Target, a carbonic anhydrase from Planctomycetota: MTFCTAINCLDGRTQEPVVAYLKNHFKVKYVDMITEAGPVQYLADDPSGQIANSILERTELTIVRHNVVNVAIVAHYNCLGNPVCEKTQKRQLTHARDFLKKKFPKQNIQNFWVDSDWQLNIIE

Starting binder, a 65-residue minibinder: MEERLRKEFEKLRKKLEGKTFEEALKIAQEELGKIGEKESNKKFVMALKRKAREYLIEKLRKENQ

In silico complex, binder last:
Amino acid sequence: MTFCTAINCLDGRTQEPVVAYLKNHFKVKYVDMITEAGPVQYLADDPSGQIANSILERTELTIVRHNVVNVAIVAHYNCLGNPVCEKTQKRQLTHARDFLKKKFPKQNIQNFWVDSDWQLNIIE
Amino acid sequence: MEERLRKEFEKLRKKLEGKTFEEALKIAQEELGKIGEKESNKKFVMALKRKAREYLIEKLRKENQ
């Protein structure tokens, strides 16, 4: 329980907030960060595609290598990689969580939103 | 899908012309959000988002010169 996994945007404005929040939230020392430009869209809307598969492979690697039990999916305000509104990104988060839960049924999958103040909010 | 995609992007592009990068990103987020809510073809929506992203990147490049 010294690691969690975060699937997060490559946007640098999110990196420190995500790491800090998740360390405290999951009570872990380290966050394995898997980045992509707006990764939630691929998990939600193109789950059999090449980018989603790469995310899954890297997620599985962290689970196997570090015995990760908690996996975070993060979307954020002002995302260029996934230029859709907050409402749509939150719906994508729901679909992405459902998809990951099927792939990793033993893991706890949680969704987070980074708001315009760059603070994390738990989404259901 | 190519012709439909071109027409939909052209409509979006016209709304983004003359705007700053941040203004254009906000407009694109609103418009693509509306389209994504009503469109069942997710591959189409993703293709449209990709075209919008490419346009926005180019707009940002011009602002930084």

The site on the target took in a loop running from Asn78 to Cys85, the helix after it, which carries Lys87, Thr88 and Arg91, and a neighboring stretch from Gln41 to Asp46. All structures and binding effects described here came from computation rather than measurement. The starting binder could not be placed on the target with confidence, and it served as the current lead when editing began.

Step 1 made K49I and R53Q in the binder's third helix, where neither Lys49 nor Arg53 had contacts that could be trusted. As a result of the pair, predicted affinity decreased. The variant also lacked a reliable pose, so no particular interaction could explain the cost of removing these positive charges.

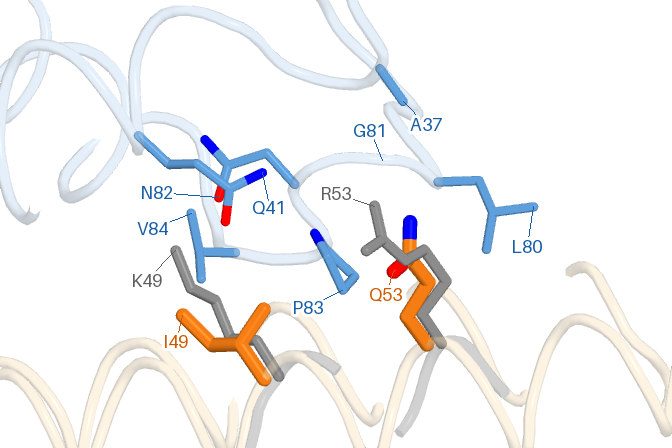
K49I and R53Q near target Gln41 and Leu80 to Val84, with old side chains in gray, new ones in orange and target residues in blue. Only one of the repeated predictions is pictured each time, with dashes for its possible hydrogen bonds; a bond that most other predictions lack is treated as absent in the text.

Step 2 combined K49E with L56Y, reversing a charge and replacing a leucine with an aromatic residue on the same helix. Neither old residue had a known partner. The predictions marked the pair as affinity-reducing. The placement remained uncertain and offered no explanation, although both variants so far had given up binder Lys49.

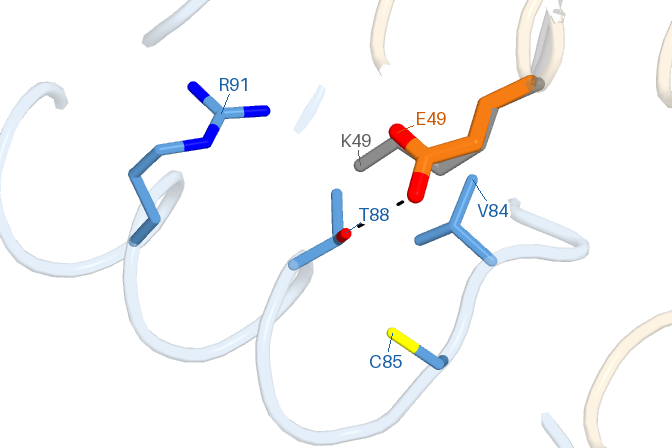
K49E near target Val84, Cys85, Thr88 and Arg91, with the old binder laid onto the new pose.

Step 3 paired Q29A in the second helix with K59L in the third, again with no dependable contacts for the old residues. Given these edits, the binder was expected to bind the target better, and the variant became the current lead. A credible pose emerged, in which binder Ala29 rested against target Val84 and formed a backbone-to-backbone hydrogen bond with Cys85. Leu59 made no lasting contact. The short alanine may have let the helix approach the loop closely, though the edits were not tested apart.

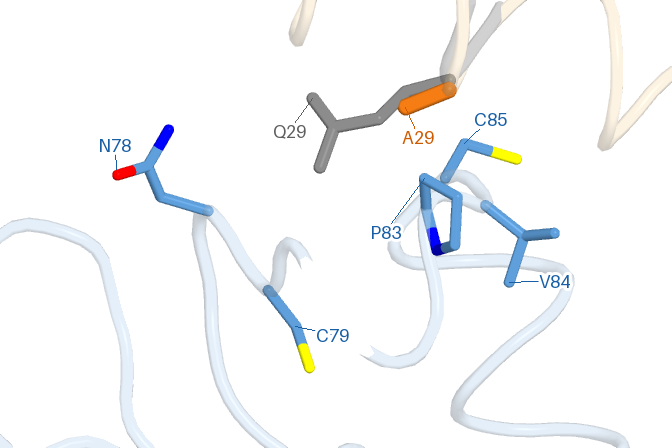
Q29A beside target Asn78, Cys79, Pro83, Val84 and Cys85.

Step 4 made R13K in the first helix, where Arg13 had no stable contact with the target. For this variant, modelled binding stayed about the same, and the edit was not kept. Lys13 also remained clear of the target, as might be expected for an exchange of like charges away from the interface.

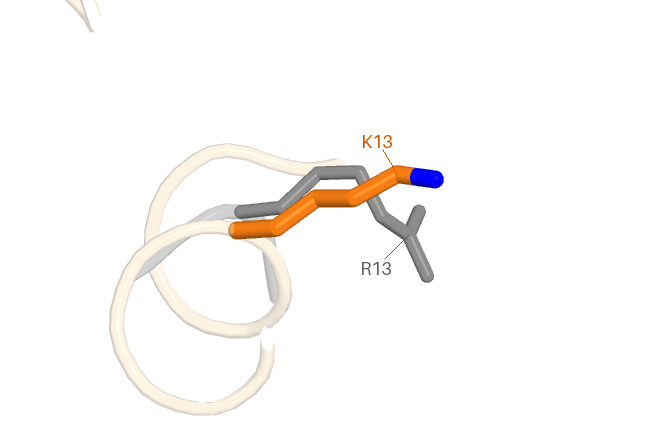
R13K, with no target residue near enough to be drawn.

Step 5 made V45W in the third helix, where the binder's Val45 had not held any contact with the target. Predicted affinity rose sharply as a result, and the variant became the current lead. Binder Trp45 lay against target Val84 and Thr88, while binder Lys42 eased away from the target's Asp45. The large indole ring probably spanned a gap that valine could not, covering nonpolar surface on both residues. Because the edit was made alone, the gain could be assigned to it.

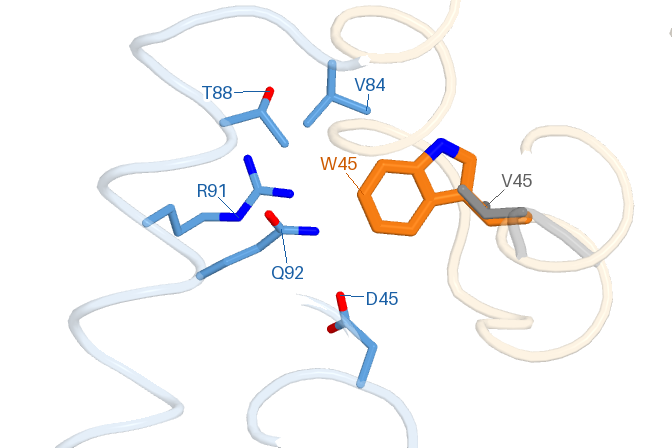
V45W among target Asp45, Val84, Thr88, Arg91 and Gln92.

Step 6 made K42R at a binder lysine that now only grazed target Asp45. The edit was computed to be roughly affinity-neutral and was not carried forward. Arg42 pressed against that aspartate and formed a salt bridge with it, and binder Trp45 also came into contact with it. These additions brought no clear benefit, perhaps because an exposed ion pair gains little over the same charges in water.

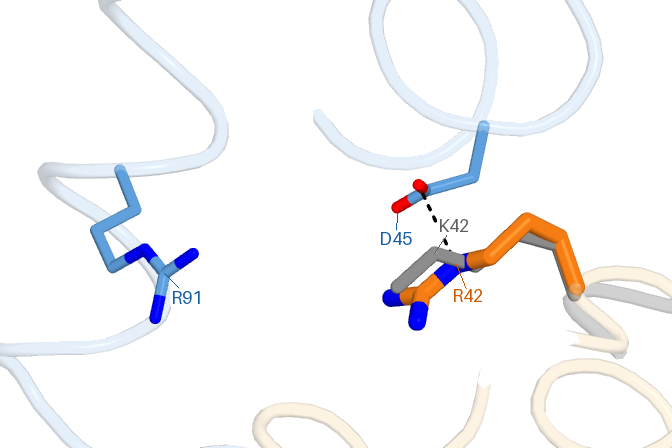
K42R near target Asp45 and Arg91.

Step 7 made A28E and E37I in the second helix. Binder Ala28 had brushed target Pro83, and Glu37 had formed a salt bridge with target Lys87. With these edits, the binder was predicted to bind much worse. Glu28 lay against Pro83, Ile37 met the target's Asp45 in place of Lys87, and binder Leu25 lost its contact with Leu80. Setting a charge against a proline ring and a hydrophobic group against a carboxylate may both have been unfavorable, but their shares could not be separated.

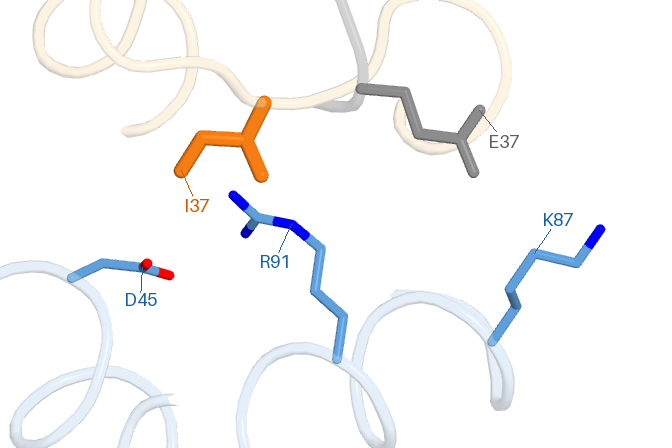
E37I near target Asp45, Lys87 and Arg91.

Step 8 made L32M and G33S, also in the second helix. Binder Leu32 had rested on target Pro83, while Gly33 had only skimmed Val84, Cys85 and Thr88. For this variant, predicted binding improved, and it became the current lead. Ser33 sat against Cys85 and hydrogen-bonded to its backbone and to Thr88, whereas Met32 only lightly touched Pro83 and Val84. Binder Ala29 and Lys49 gained contact with Pro83, and Lys42 formed a salt bridge with target Asp45. Lys49 left Val84, and the bridge from Glu37 to Lys87 broke. The serine's hydrogen bonds were a plausible source of the gain, although neither edit was isolated.

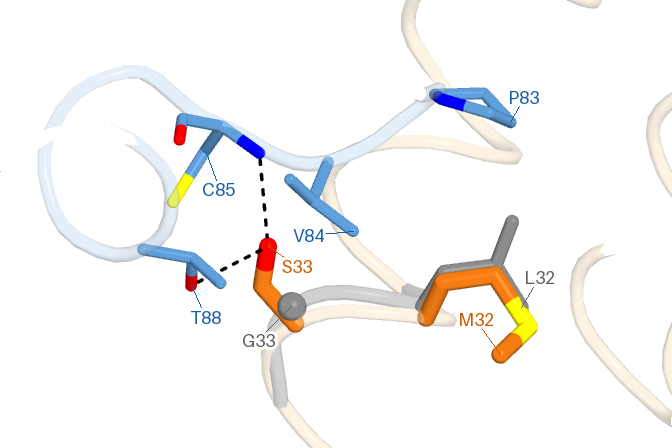
G33S and L32M beside target Pro83, Val84, Cys85 and Thr88.

Step 9 made E22D and L25N. Binder Glu22 had hydrogen-bonded to target Asn78, and Leu25 had nestled against Asn78, Leu80 and Pro83. The pair lowered predicted affinity, and the current lead stood. Asp22 had no persistent contact, Asn25 barely reached the leucine's former partners, and binder Ala29 lost both its contact with Pro83 and its backbone bond to Cys85. Aspartate was probably too short to reach Asn78, and asparagine too polar for the patch formed by Leu80 and Pro83.

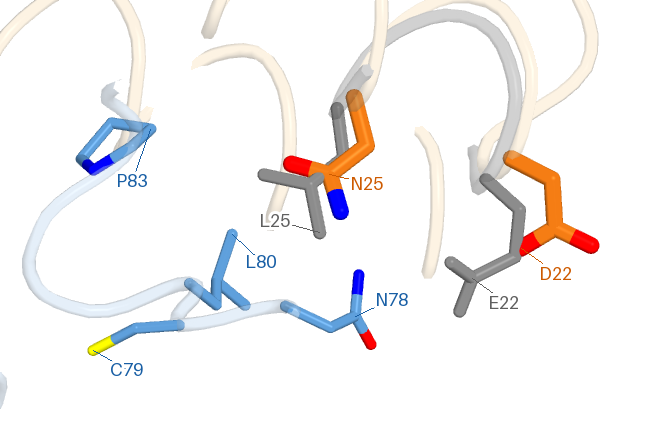
L25N and E22D beside target Asn78, Cys79, Leu80 and Pro83.

Step 10 made S33Y and R53L. Binder Ser33 had bonded to target Cys85 and Thr88, and Arg53 had lain along Leu80 and Gly81, hydrogen-bonding to the Gly81 backbone. The calculations classed the pair as strongly affinity-reducing, and it was set aside. The binder no longer had a reliable pose. Tyrosine may have been too bulky for the serine's place, and leucine could not supply the arginine's side-chain hydrogen bond, so either might have unseated the binder.

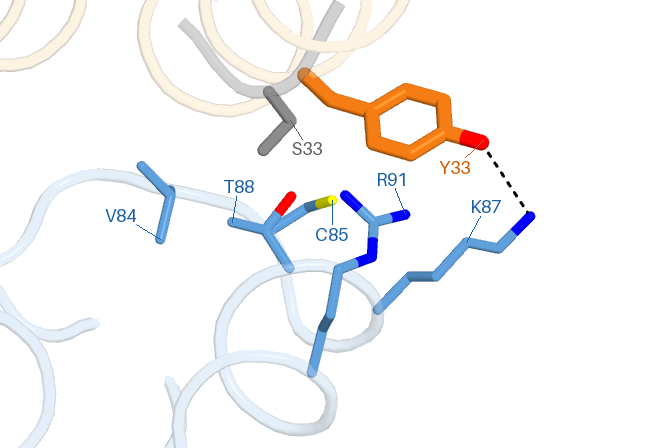
S33Y near target Val84, Cys85, Lys87, Thr88 and Arg91.

Step 11 made E37Q, where binder Glu37 retained only a faint contact with target Lys87. Given this edit, the binder was expected to bind about as before, and the current lead stayed. Gln37 held no contact with the target, suggesting that the charge there contributed little in this pose.

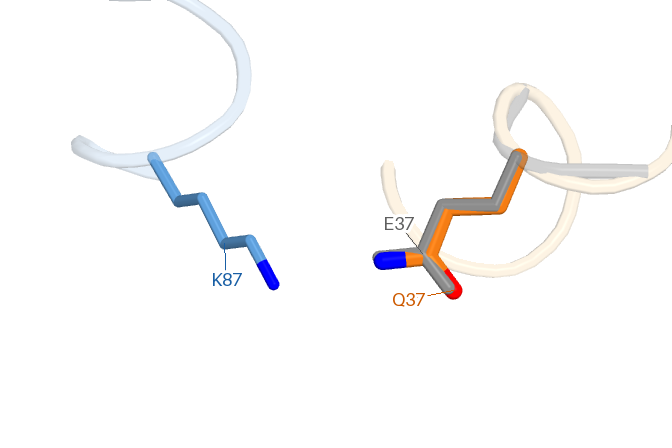
E37Q near target Lys87.

Step 12 made S33D alone, replacing the binder serine that bonded to the target's Cys85 backbone and Thr88. For this variant, computed binding persisted almost unchanged, and the serine was retained. Asp33 reproduced the serine's contacts. Binder Ala29 and Glu30 settled against Cys85 and binder Met46 against target Asp46, while Leu25 left Leu80 and Ala29 lost its backbone bond. A compact side chain with oxygens able to accept hydrogen bonds seemed sufficient here, even when charged.

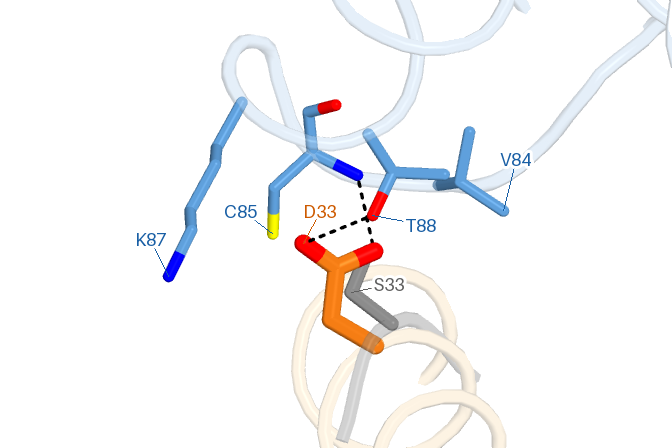
S33D beside target Val84, Cys85, Lys87 and Thr88.

Step 13 made L25A and K42A. Binder Leu25 had covered target Asn78, Leu80 and Pro83, and Lys42 had paired with target Asp45 while lying near the like-charged Arg91. Predicted affinity fell as a result, and neither edit was kept. Ala25 lost hold of the loop and Ala42 scarcely touched Asp45. Binder Glu22 lost its bond to Asn78, and Ala29 its interactions with Pro83 and the Cys85 backbone. The echo of step 9 suggested that Leu25 helped seat the second helix, though the missing salt bridge may also have mattered.

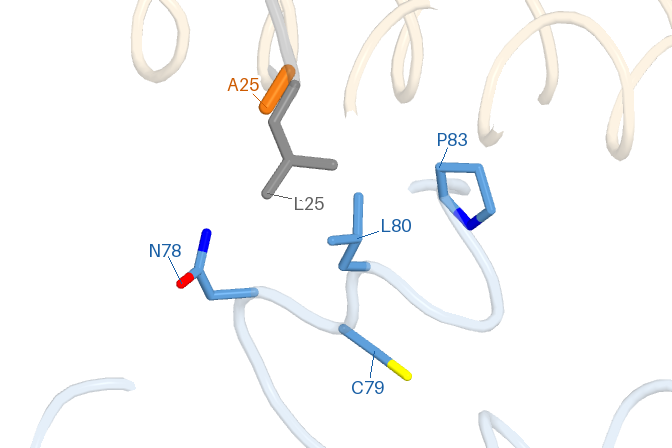
L25A beside target Asn78, Cys79, Leu80 and Pro83.

Step 14 made S33P and W45S, replacing the binder serine bonded to target Cys85 and Thr88 and the tryptophan lying on Val84 and Thr88. The pair was modelled as heavily affinity-reducing and was dropped. Pro33 touched Cys85 and Thr88 without hydrogen bonding, and Ser45 fell out of contact. Binder Met32 moved onto Val84 as Ala29 left Pro83. Losing the indole probably undid the gain of step 5, and proline may additionally have distorted the helix.

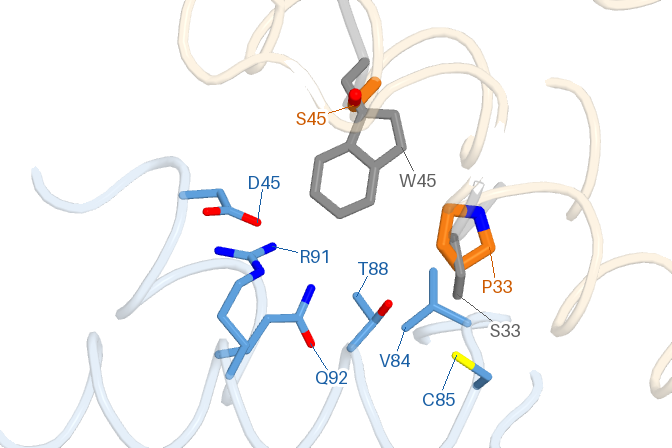
S33P and W45S near target Asp45, Val84, Cys85, Thr88 and Arg91.

Step 15 made L25W and K49L. Binder Leu25 had sat on target Asn78, Leu80 and Pro83, while Lys49 had hydrogen-bonded to Gln41 and Asn82 and leaned on Pro83. With these edits, the binder was expected to bind far worse, leaving the current lead in place. Trp25 touched Asn78, Cys79 and Pro83 and bonded to the Cys79 backbone, but missed Leu80. Leu49 met Pro83 and Val84 with no hydrogen bonds. Binder Leu56 gained contact with Pro83, while Glu22 and Ala29 lost the same interactions as in step 13. The new contacts apparently could not offset a disturbed fit at position 25, the loss of the lysine's polar bonds, or both.

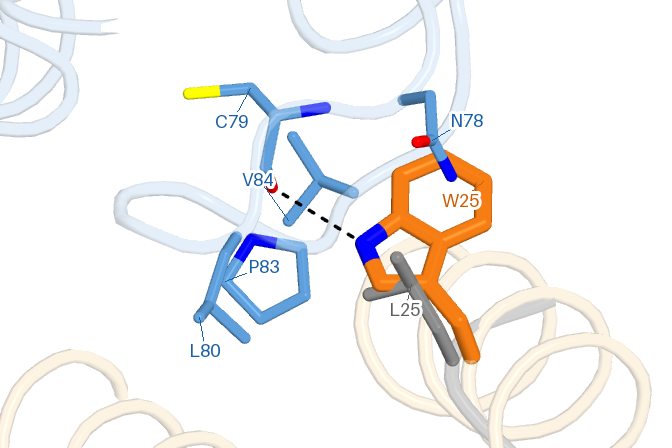
L25W beside target Asn78, Cys79, Leu80, Pro83 and Val84.

Step 16 made E22Q and S33N, where binder Glu22 had bonded to target Asn78 and Ser33 to Cys85 and Thr88. For this variant, predicted binding deteriorated greatly, and it was not kept. Gln22 preserved the bond to Asn78. Asn33 still touched Cys85 and bonded to Thr88, but lacked the bond to the Cys85 backbone that serine and aspartate had made. Binder Ala29 and Glu30 lay against Cys85, Leu25 left Leu80, and Ala29 lost Pro83 and its backbone bond. Most of those shifts had been tolerated with S33D, and size alone could not distinguish asparagine from aspartate. The missing bond at position 33 was one candidate cause, but the contacts did not fully explain so large a drop.

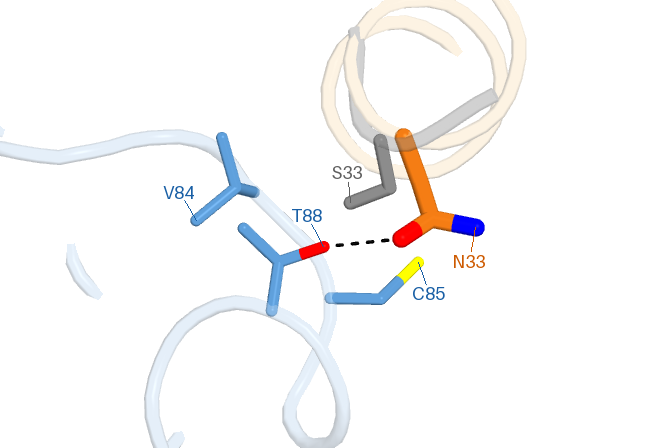
S33N beside target Val84, Cys85 and Thr88.

The best design overall was the one from step 8, carrying Q29A, L32M, G33S, V45W and K59L. It had a confident modelled interface and was predicted to bind far better than the start.

Final binder: MEERLRKEFEKLRKKLEGKTFEEALKIAAEEMSKIGEKESNKKFWMALKRKAREYLIELLRKENQ

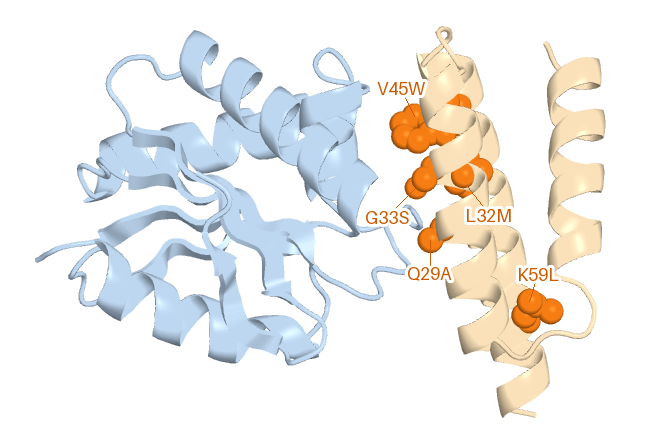
The whole final complex, with the target in pale blue, the binder in pale orange and the side chains that differ from the start as orange spheres.

The predictions favored a binder that held the target's Asn78 to Cys85 loop with its second and third helices. The clearest preference was for a large aromatic side chain at binder position 45, covering target Val84 and Thr88. The rest relied largely on paired edits and modelled contacts. On the second helix, these favored a small residue at 29, serine or aspartate at 33 to bond with the Cys85 backbone and Thr88, a medium-sized hydrophobic residue at 25 over Leu80 and Pro83, and enough length at 22 to reach Asn78. On the third, they favored lysine at 49 for Gln41 and Asn82, arginine at 53 for the Gly81 backbone, and lysine or arginine at 42 facing target Asp45. Binder Phe21 and Leu56 on target Leu80, and binder Met46 on target Gln41, Tyr42 and Asp45, completed the interface.

The predictions argued against variants that put tyrosine, proline or asparagine at 33, made 25 smaller, more polar or much bulkier, shrank 45, removed the long basic side chains at 49 and 53, or combined an acid at 28 with a hydrophobic residue at 37. Conservative swaps at 13, 37 and 42 changed little, and added contacts alone did not reliably improve predicted binding.